Substitutions in an antibody Fv against a STAS domain protein

The target was a STAS domain protein from Enterobacteriaceae.

Target sequence: MTPQLTWTREADTLVLAGELDQDVLAPLWDARVEAMNGVTRIDLSQISRVDTGGLALLAHLVNQAKKQGNAVSLSGVNDKVYALAQLYNLPEDVLPRM

Starting Fv, with the heavy chain (HC) and light chain (LC) each numbered sequentially: VH: EVQLVESGGGLVQPGGSLRLSCAASGFIIQLQFIHWVRQAPGKGLEWVARIFPFDGLPRYADSVKGRFTISADTSKNTAYLQMNSLRAEDTAVYYCARLNIVADDLGQFLHYWGQGTLVTVSS VL: DIQMTQSPSSLSASVGDRVTITCRASQDLYQYGRNGLAWYQQKPGKAPKLLIYWADKLESGVPSRFSGSGSGTDFTLTISSLQPEDFATYYCQQGPPGSFTFGQGTKVEIK

Here is the predicted structure of the unmutated complex.
């Protein structure tokens, strides 16, 4: 089966599964306002791959929650994702840790 | 298929302004780190700027800080380089470029380049 | 700023020759267990093309006659058997977070 990106809502958590890469990001990008409504945590524990497009999408989701007045944190994130963010001098609040 | 097409180059007098465009296809430009690199005629490559895909901190080379502004427009899938207070030494072909890197391999290298647009700053 | 110095500035060689270009960084480029150094090829009137990343990793679609080596501050691009299509200028590049710098370039002419 071709890898895909899926998302589900579990209470106040948005659970992502599959891959966060540029080839599969468009559906979540298009749904970002609805998907992030009332979300305070994004769970990446079921994500197998993150590229620079995926990193940018996560940053946009966090920013969407901030514009909606919510504090959002990330869980289940591979340390290499944070290392990538650090290499690009992204502010710490772009990928807030729990 | 990833493509980057630069436009907006031309002849401008010193002290003038010009806005370059980098039109993207095959990807969503706000989800990517877009770079500008320039090359003066007969000279080497010089990195100019990078855009962070949301309201984070763009980065600039010291030679252009305060004069150039990088931005993006979601509705047009296009990045921009606004160039103000232009100097003769800003004369160059301007390339936009993109990287696509997996977090497991933290390379900082430009895999995709446009064909460039020429900016000439001359009296 | 990290300064990148290439040598030689230009060279002429015959088809089939082994060609070596060097790049020296003003600071150690070792990070995350690898050297943050790339090599690009640029033909006249064209955009640069990535050849080598992480000092010694070959980009997809690049002929195996190209190879990279070195560590720390001293790096080498080698073309094992020069072909007519390898006439180009070659650049090394480093890229710490927030900025990138390129070497001055090495022009390879085929005679």
């Amino acid at each position: 089966m071709t890898p895909q990106l899926t998302w589900t809502r579990e209470a106040d958590t948005l659970v992502l599964a599959g891959e966060l890469d540029q080839d599969v990001l468009a559906p979540l990008w298009d749904a970002r306002v609805e998907a992030m409504n009332g979300v305070t945590r994004i769970d990446l524990s079921q994500i197998s791959r993150v590229d620079t497009g995926g990193l940018a999408l996560l940053a946009h989701l966090v920013n969407q929650a901030k514009k909606q007045g919510n504090a959002v944190s990330l869980s289940g994130v591979n340390d290499k994702v944070y290392a990538l963010a650090q290499l690009y001098n992204l502010p710490e609040d772009v990928l807030p840790r729990m | 298929e990833v493509q980057l097409v630069e436009s907006g180059g031309g002849l401008v007098q010193p002290g003038g302004s010009l806005r370059l465009s980098c039109a993207a296809s095959g990807f969503i430009i706000q989800l990517q780190f877009i770079h500008w690199v320039r090359q003066a005629p007969g000279k080497g490559l010089e990195w100019v700027a990078r855009i962070f895909p949301f309201d984070g901190l763009p980065r600039y080379a010291d030679s252009v800080k305060g004069r150039f502004t990088i931005s993006a427009d979601t509705s047009k899938n296009t990045a921009y380089l606004q160039m103000n207070s232009l100097r003769a030494e800003d004369t160059a072909v301007y390339y936009c470029a993109r990287l696509n890197i997996v977090a497991d391999d933290l390379g900082q290298f430009l895999h995709y380049w446009g064909q460039g647009t020429l900016v000439t700053v001359s009296s | 700023d990290i300064q990148m110095t290439q040598s030689p500035s230009s060279l002429s060689a015959s088809v089939g020759d082994r060609v070596t270009i060097t790049c020296r960084a003003s600071q150690d480029l070792y990070q995350y267990g690898r050297n943050g150094l790339a090599w690009y090829q640029q033909k006249p009137g064209k955009a640069p093309k990535l050849l080598i990343y992480w000092a010694d990793k070959l980009e997809s679609g690049v002929p195996s006659r190209f190879s990279g080596s070195g560590s720390g501050t001293d790096f080498t691009l080698t073309i094992s058997s020069l072909q007519p299509e390898d006439f180009a200028t070659y650049y090394c590049q480093q890229g710490p977070p927030g900025s990138f710098t390129f070497g001055q370039g090495t022009k390879v002419e085929i005679k």

All structures and outcomes here reflect how a predictive model saw the interface, and none was measured in a laboratory.

The first candidate was HC p.Val102Phe + p.Tyr112Trp, in CDR-H3. Val102 had rested against target Arg49, while Tyr112 had no lasting contact. The pair outperformed the starting Fv in silico and became the working design. Phe102 covered target Asp21, Arg49 and Asp51, and Trp112 grazed Gln22. The wider coverage may have helped, though neither substitution was tested alone.

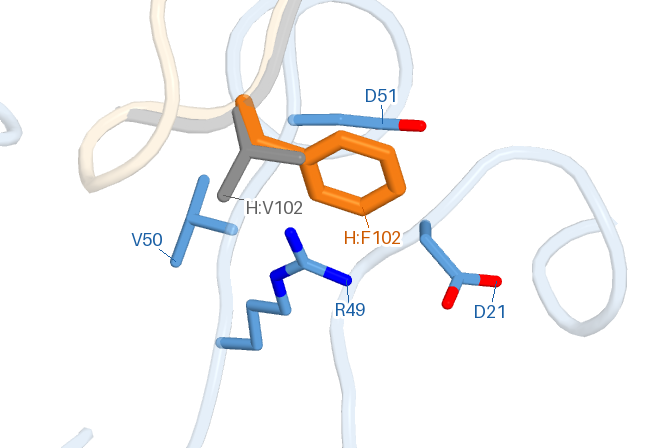
HC p.Val102Phe beside target Asp21, Arg49, Val50 and Asp51, with the old side chain gray, the new one orange and target residues blue. In every panel, a dashed line is a polar contact in that particular model; the description keeps to bonds found in a majority of the models.

HC p.Phe102Gln then replaced the ring lying on those charged target residues. The predicted effect was strongly positive, and the substitution was kept. Gln102 hydrogen-bonded to target Arg49, suggesting that a slender, neutral, polar side chain suited this patch better than a hydrophobic ring.

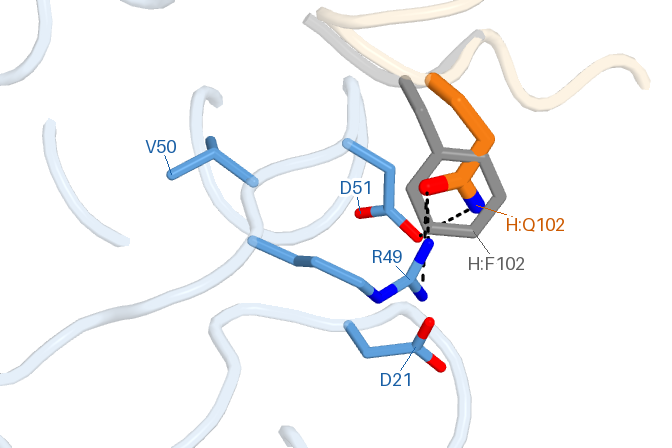
HC p.Phe102Gln with target Asp21, Arg49, Val50 and Asp51.

In CDR-H1, HC p.Ile28Leu altered a residue touching target Ala26 and Trp29. It underperformed the working design in silico and was dropped. Leucine reached only Trp29, so moving the side-chain branch probably loosened the fit.

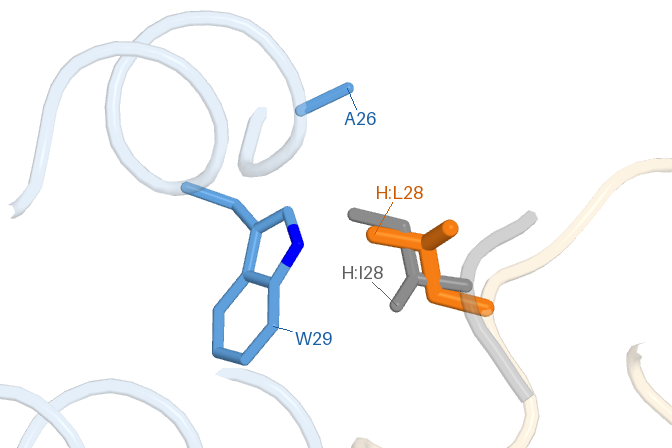
HC p.Ile28Leu with target Ala26 and Trp29.

HC p.Ile101Gln changed a CDR-H3 residue that nestled against target Thr52, Leu84 and Tyr88 and bonded to Thr52 through its backbone. The predicted effect was strongly negative, so isoleucine stayed. Glutamine preserved the backbone pairing but lost the packing, presumably because an amide suited this largely nonpolar surface poorly.

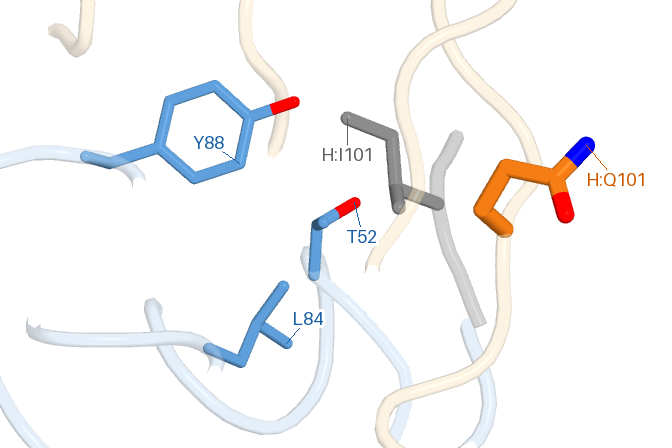
HC p.Ile101Gln with target Thr52, Leu84 and Tyr88.

In CDR-H2, HC p.Phe54Met removed a ring that met target Leu55, Ala56 and Leu90. This candidate underperformed in silico and was set aside. Methionine touched target Ala56 and Ala59 but neither leucine, and a flexible chain may have filled the space less well than a ring.

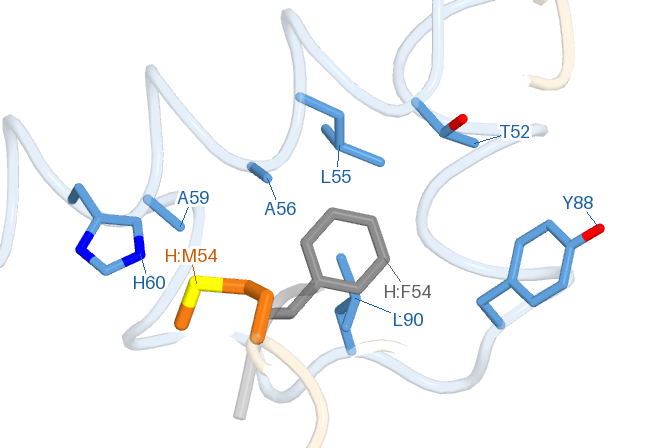
HC p.Phe54Met with target residues including Leu55, Ala56, Ala59 and Leu90.

Next came HC p.Ile28Thr + p.Gln32Ala. Ile28 had contacted target Ala26 and Trp29, while Gln32 only brushed Gln22 and Gly53. The pair underperformed by a wide margin in silico and was discarded. Thr28 retained only Trp29, Ala32 made no consistent contact, and HC Gln102 lost its bond to target Arg49. Either smaller side chain could have been responsible.

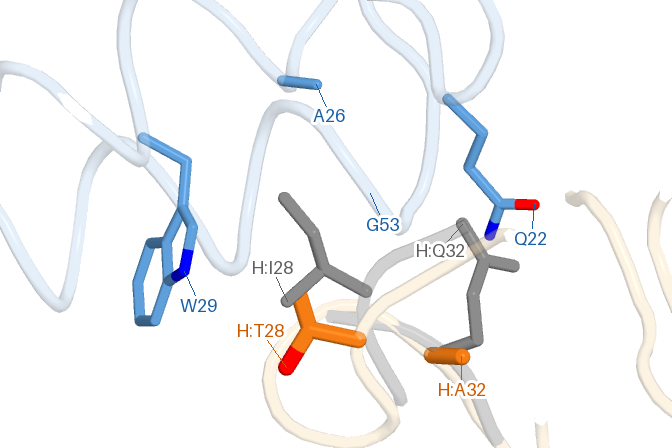
HC p.Ile28Thr + p.Gln32Ala with target Gln22, Ala26, Trp29 and Gly53.

HC p.Gln30Trp enlarged a CDR-H1 residue lying against target Trp29. Its predicted effect was strongly negative, and glutamine remained. Tryptophan touched the same target residue, so the contacts did not explain the result.

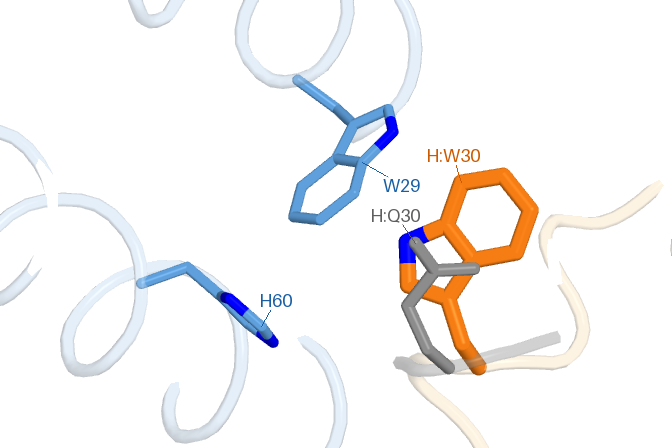
HC p.Gln30Trp with target Trp29 and His60.

HC p.Gln102Arg + p.Trp112Thr replaced the glutamine bonded to target Arg49 and the tryptophan now resting on target Gln22. The predicted effect was negative, and neither was kept. Arg102 put a positive charge near Arg49, Thr112 made no stable contact, and HC Asn100 lost its hold on Gln22. Repulsion and lost packing were both plausible causes.

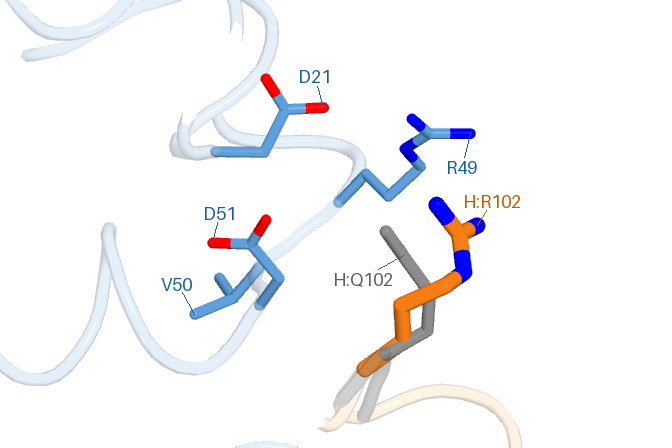
HC p.Gln102Arg with target Asp21, Arg49, Val50 and Asp51.

HC p.Gln30Tyr + p.Gln102Tyr exchanged the glutamines that met target Trp29 and Arg49, respectively. The candidate underperformed in silico and was dropped. Tyr30 still touched Trp29, while Tyr102 spread over the charged patch and bonded to target Asp21 instead of Arg49. Either ring may have been unfavorable, since aromatics had already trailed glutamine at both positions.

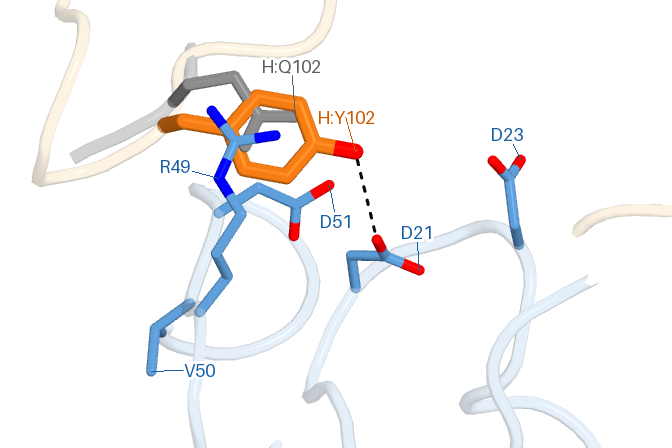
HC p.Gln102Tyr with target Asp21, Asp23, Arg49, Val50 and Asp51.

Back in CDR-H2 came HC p.Phe54Tyr + p.Asp55Phe. Phe54 had lain on target Leu55, Ala56 and Leu90, whereas Asp55 had no regular partner. This pair outperformed the working design in silico and replaced it. Phe55 took over that hydrophobic patch and also reached target Ala59, while Tyr54 touched Ala56 and His60 and hydrogen-bonded to the His60 backbone. Together the rings probably covered the helix more fully, although their separate contributions were unknown.

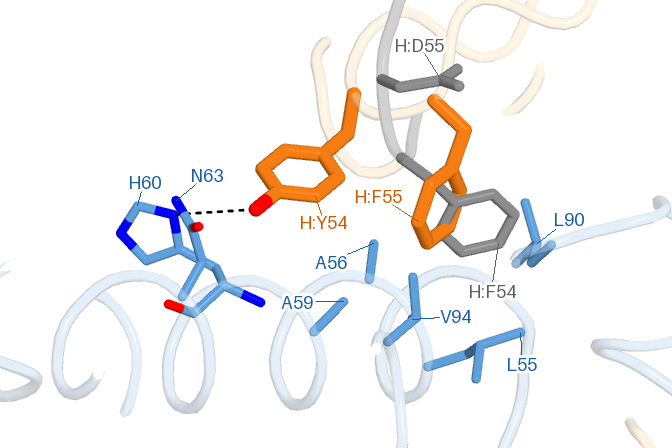
HC p.Phe54Tyr + p.Asp55Phe with target residues including Leu55, Ala56, Ala59, His60 and Leu90.

HC p.Asn100Lys + p.Gln102Phe followed. In the updated working design, Asn100 hydrogen-bonded to target Gln22 and Thr52, and Gln102 bonded to Asp21 while touching Arg49 and Asp51. The predicted effect was negative, so both stayed. Lys100 formed salt bridges with target Asp21 and Asp23, and Phe102 lay across the charged patch. The new ion pairs apparently did not make up for the lost hydrogen bonds.

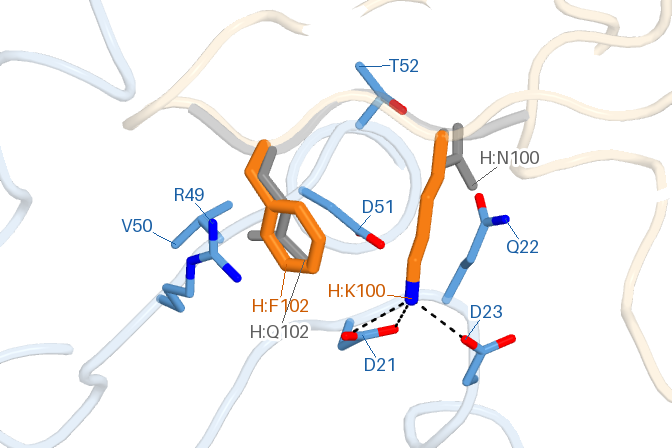
HC p.Asn100Lys + p.Gln102Phe with target residues including Asp21, Gln22, Asp23, Arg49 and Thr52.

HC p.Leu106Gln changed a CDR-H3 residue that only skimmed target Leu84. The predicted effect was neutral, and leucine was retained. Glutamine grazed target Leu87 instead, suggesting a peripheral position with little influence.

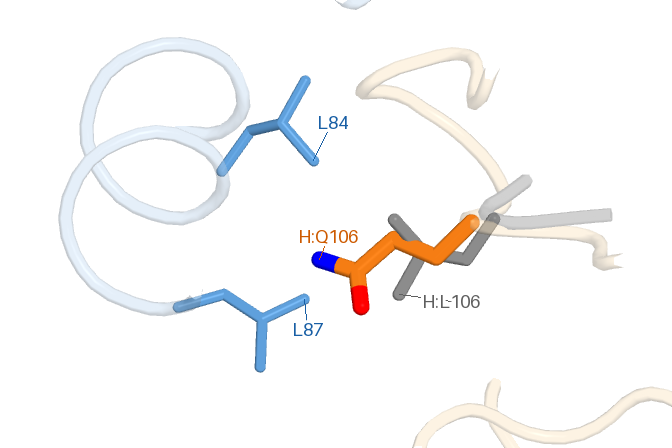
HC p.Leu106Gln with target Leu84 and Leu87.

HC p.Gln102Phe + p.Leu106Gln combined that substitution with removal of the amide bonded to target Asp21. The combination underperformed in silico and was not adopted. Phe102 touched target Asp21, Arg49 and Asp51 without a hydrogen bond, and Gln106 brushed Leu84 and Leu87. Because p.Leu106Gln alone had been neutral, the phenylalanine was the likelier cause.

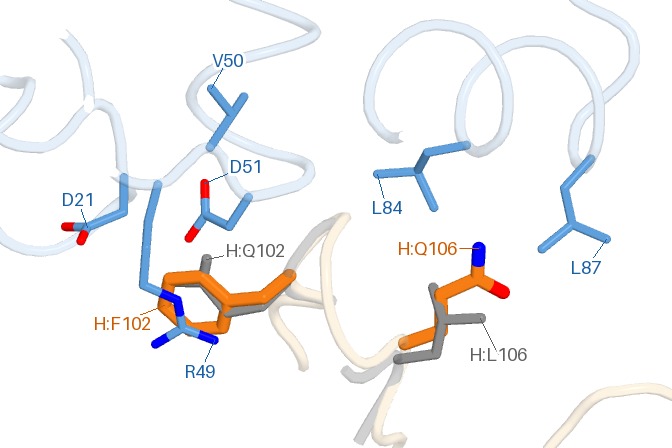
HC p.Gln102Phe + p.Leu106Gln with target residues including Asp21, Arg49, Asp51, Leu84 and Leu87.

HC p.Ile28Leu + LC p.Ser99Pro altered the isoleucine on target Ala26 and Trp29 and a CDR-L3 serine with no persistent contact. The candidate roughly matched the working design in silico and was not carried forward. Leu28 again lost Ala26, and Pro99 gained no partner. The contacts did not reveal why leucine was tolerated here, though the proline or the altered CDR-H2 might have mattered.

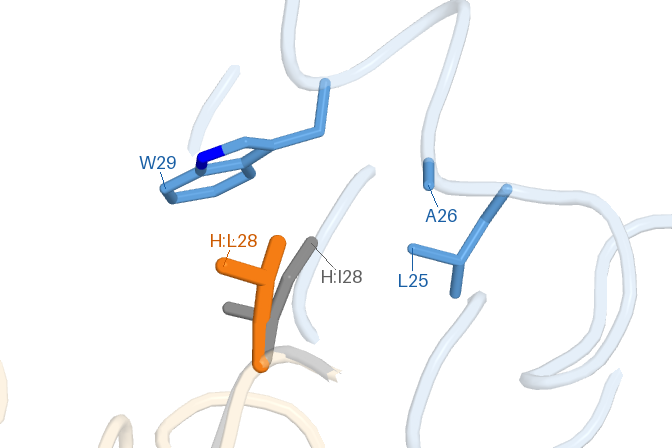
HC p.Ile28Leu with target Leu25, Ala26 and Trp29.

HC p.Asn100Asp + p.Ala103Asp added acidic groups to CDR-H3. Asn100 had bonded to target Gln22 and Thr52, while Ala103 paired its backbone with Val50 and sat against Lys80, Val81 and Leu84. The predicted effect was strongly negative, and the pair was rejected. Asp100 disengaged, Asp103 touched only target Arg49, and the backbone bonds to Val50 and Thr52 disappeared. Charge near target Asp51, or extra bulk at the alanine site, may have dislodged the loop.

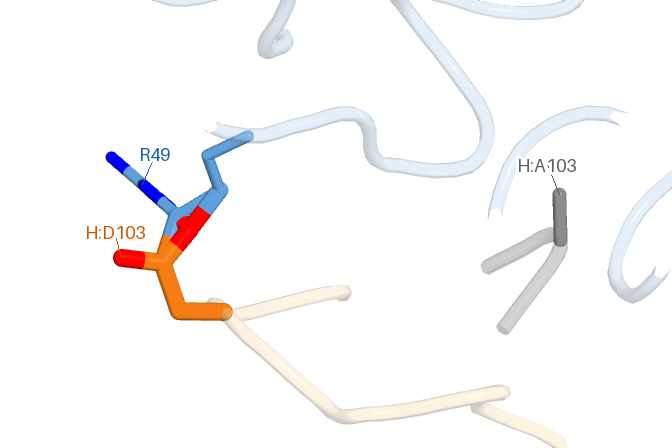
HC p.Ala103Asp with target Arg49, the old binder overlaid on the new pose.

HC p.Asn100Asp + p.Ile101Phe changed neighbors that both bonded to target Thr52, with Ile101 also touching Tyr88. This candidate underperformed heavily in silico and was discarded. Asp100 sat near the like-charged target Asp23, Phe101 met Asp51 and bonded through its backbone to Arg49, and HC Gln102 lost its contacts. Repulsion, the larger ring or both probably pulled the loop out of register.

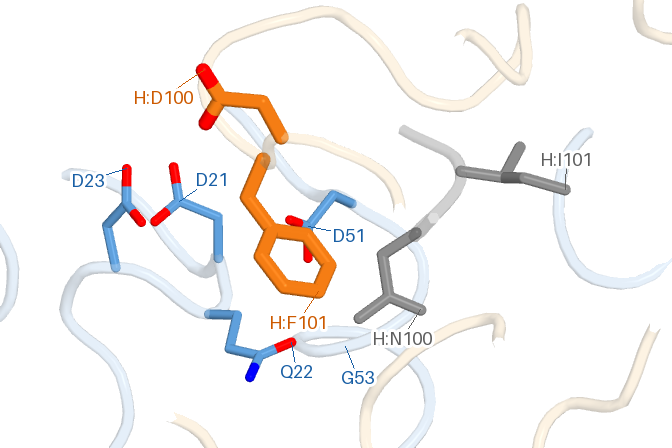
HC p.Asn100Asp + p.Ile101Phe with target Asp21, Gln22, Asp23, Asp51 and Gly53, the old binder overlaid on the new pose.

HC p.Ile101Pro + p.Ala103Ser replaced the residues whose backbones paired with target Thr52 and Val50. The predicted effect was strongly negative, and neither was kept. The binder shifted and both pairings vanished, leaving Pro101 against target Asp23 with a backbone bond to Arg49, which Ser103 merely grazed. Proline lacks a backbone amide hydrogen, which could explain the disruption, although serine may have contributed.

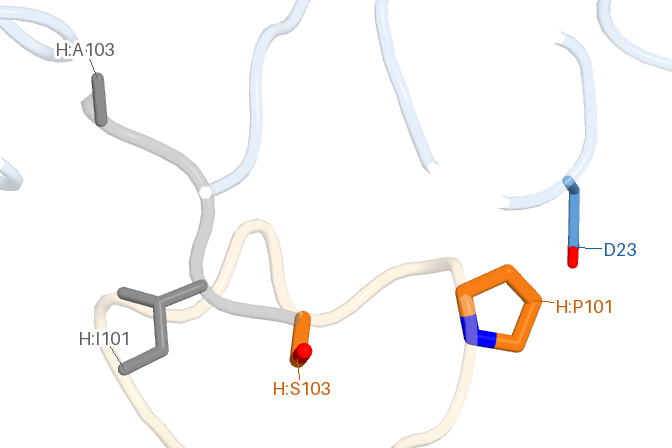
HC p.Ile101Pro + p.Ala103Ser with target Asp23, the old binder overlaid on the new pose.

The best design overall carried HC p.Phe54Tyr + p.Asp55Phe + p.Val102Gln + p.Tyr112Trp, with LC unchanged. It greatly outperformed the starting Fv in silico, and its interface was predicted with confidence.

Final design: VH: EVQLVESGGGLVQPGGSLRLSCAASGFIIQLQFIHWVRQAPGKGLEWVARIFPYFGLPRYADSVKGRFTISADTSKNTAYLQMNSLRAEDTAVYYCARLNIQADDLGQFLHWWGQGTLVTVSS VL: DIQMTQSPSSLSASVGDRVTITCRASQDLYQYGRNGLAWYQQKPGKAPKLLIYWADKLESGVPSRFSGSGSGTDFTLTISSLQPEDFATYYCQQGPPGSFTFGQGTKVEIK

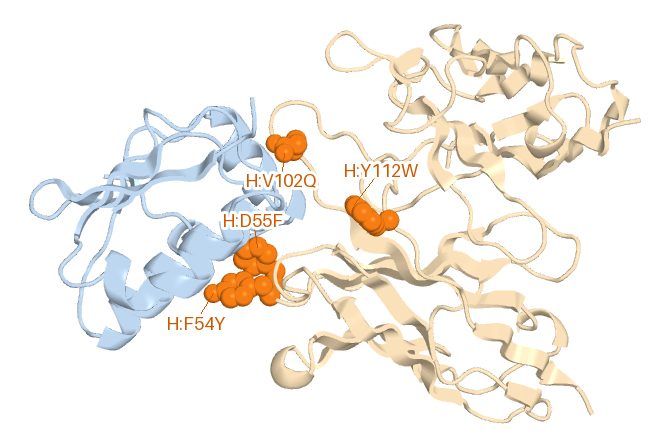
The final complex, with the target pale blue, the binder pale orange and side chains that differ from the start shown as orange spheres.

For this target, the predictions favored a CDR-H3 whose backbone paired with target Val50 and Thr52. Along that loop they preferred a neutral amide at HC Asn100, a branched hydrophobic residue at HC Ile101 and a small one at HC Ala103. HC Gln102 offered an uncharged hydrogen-bonding group to the patch of target Asp21, Arg49 and Asp51, while HC Asp104 and Asp105, never varied, formed salt bridges with Arg49.

Elsewhere, the predictions favored the aromatic pair HC Tyr54 and Phe55 over the target helix from Leu55 to His60, and HC Ile28 and Gln30 beside target Trp29. HC position 106 tolerated a polar residue, and LC made little contact. The changes to avoid, some tested only in pairs, were aromatics at HC 30, rings or arginine in place of HC Gln102, charge at HC 100, and substitutions at HC 101 or 103 that cost the loop its packing or backbone pairing.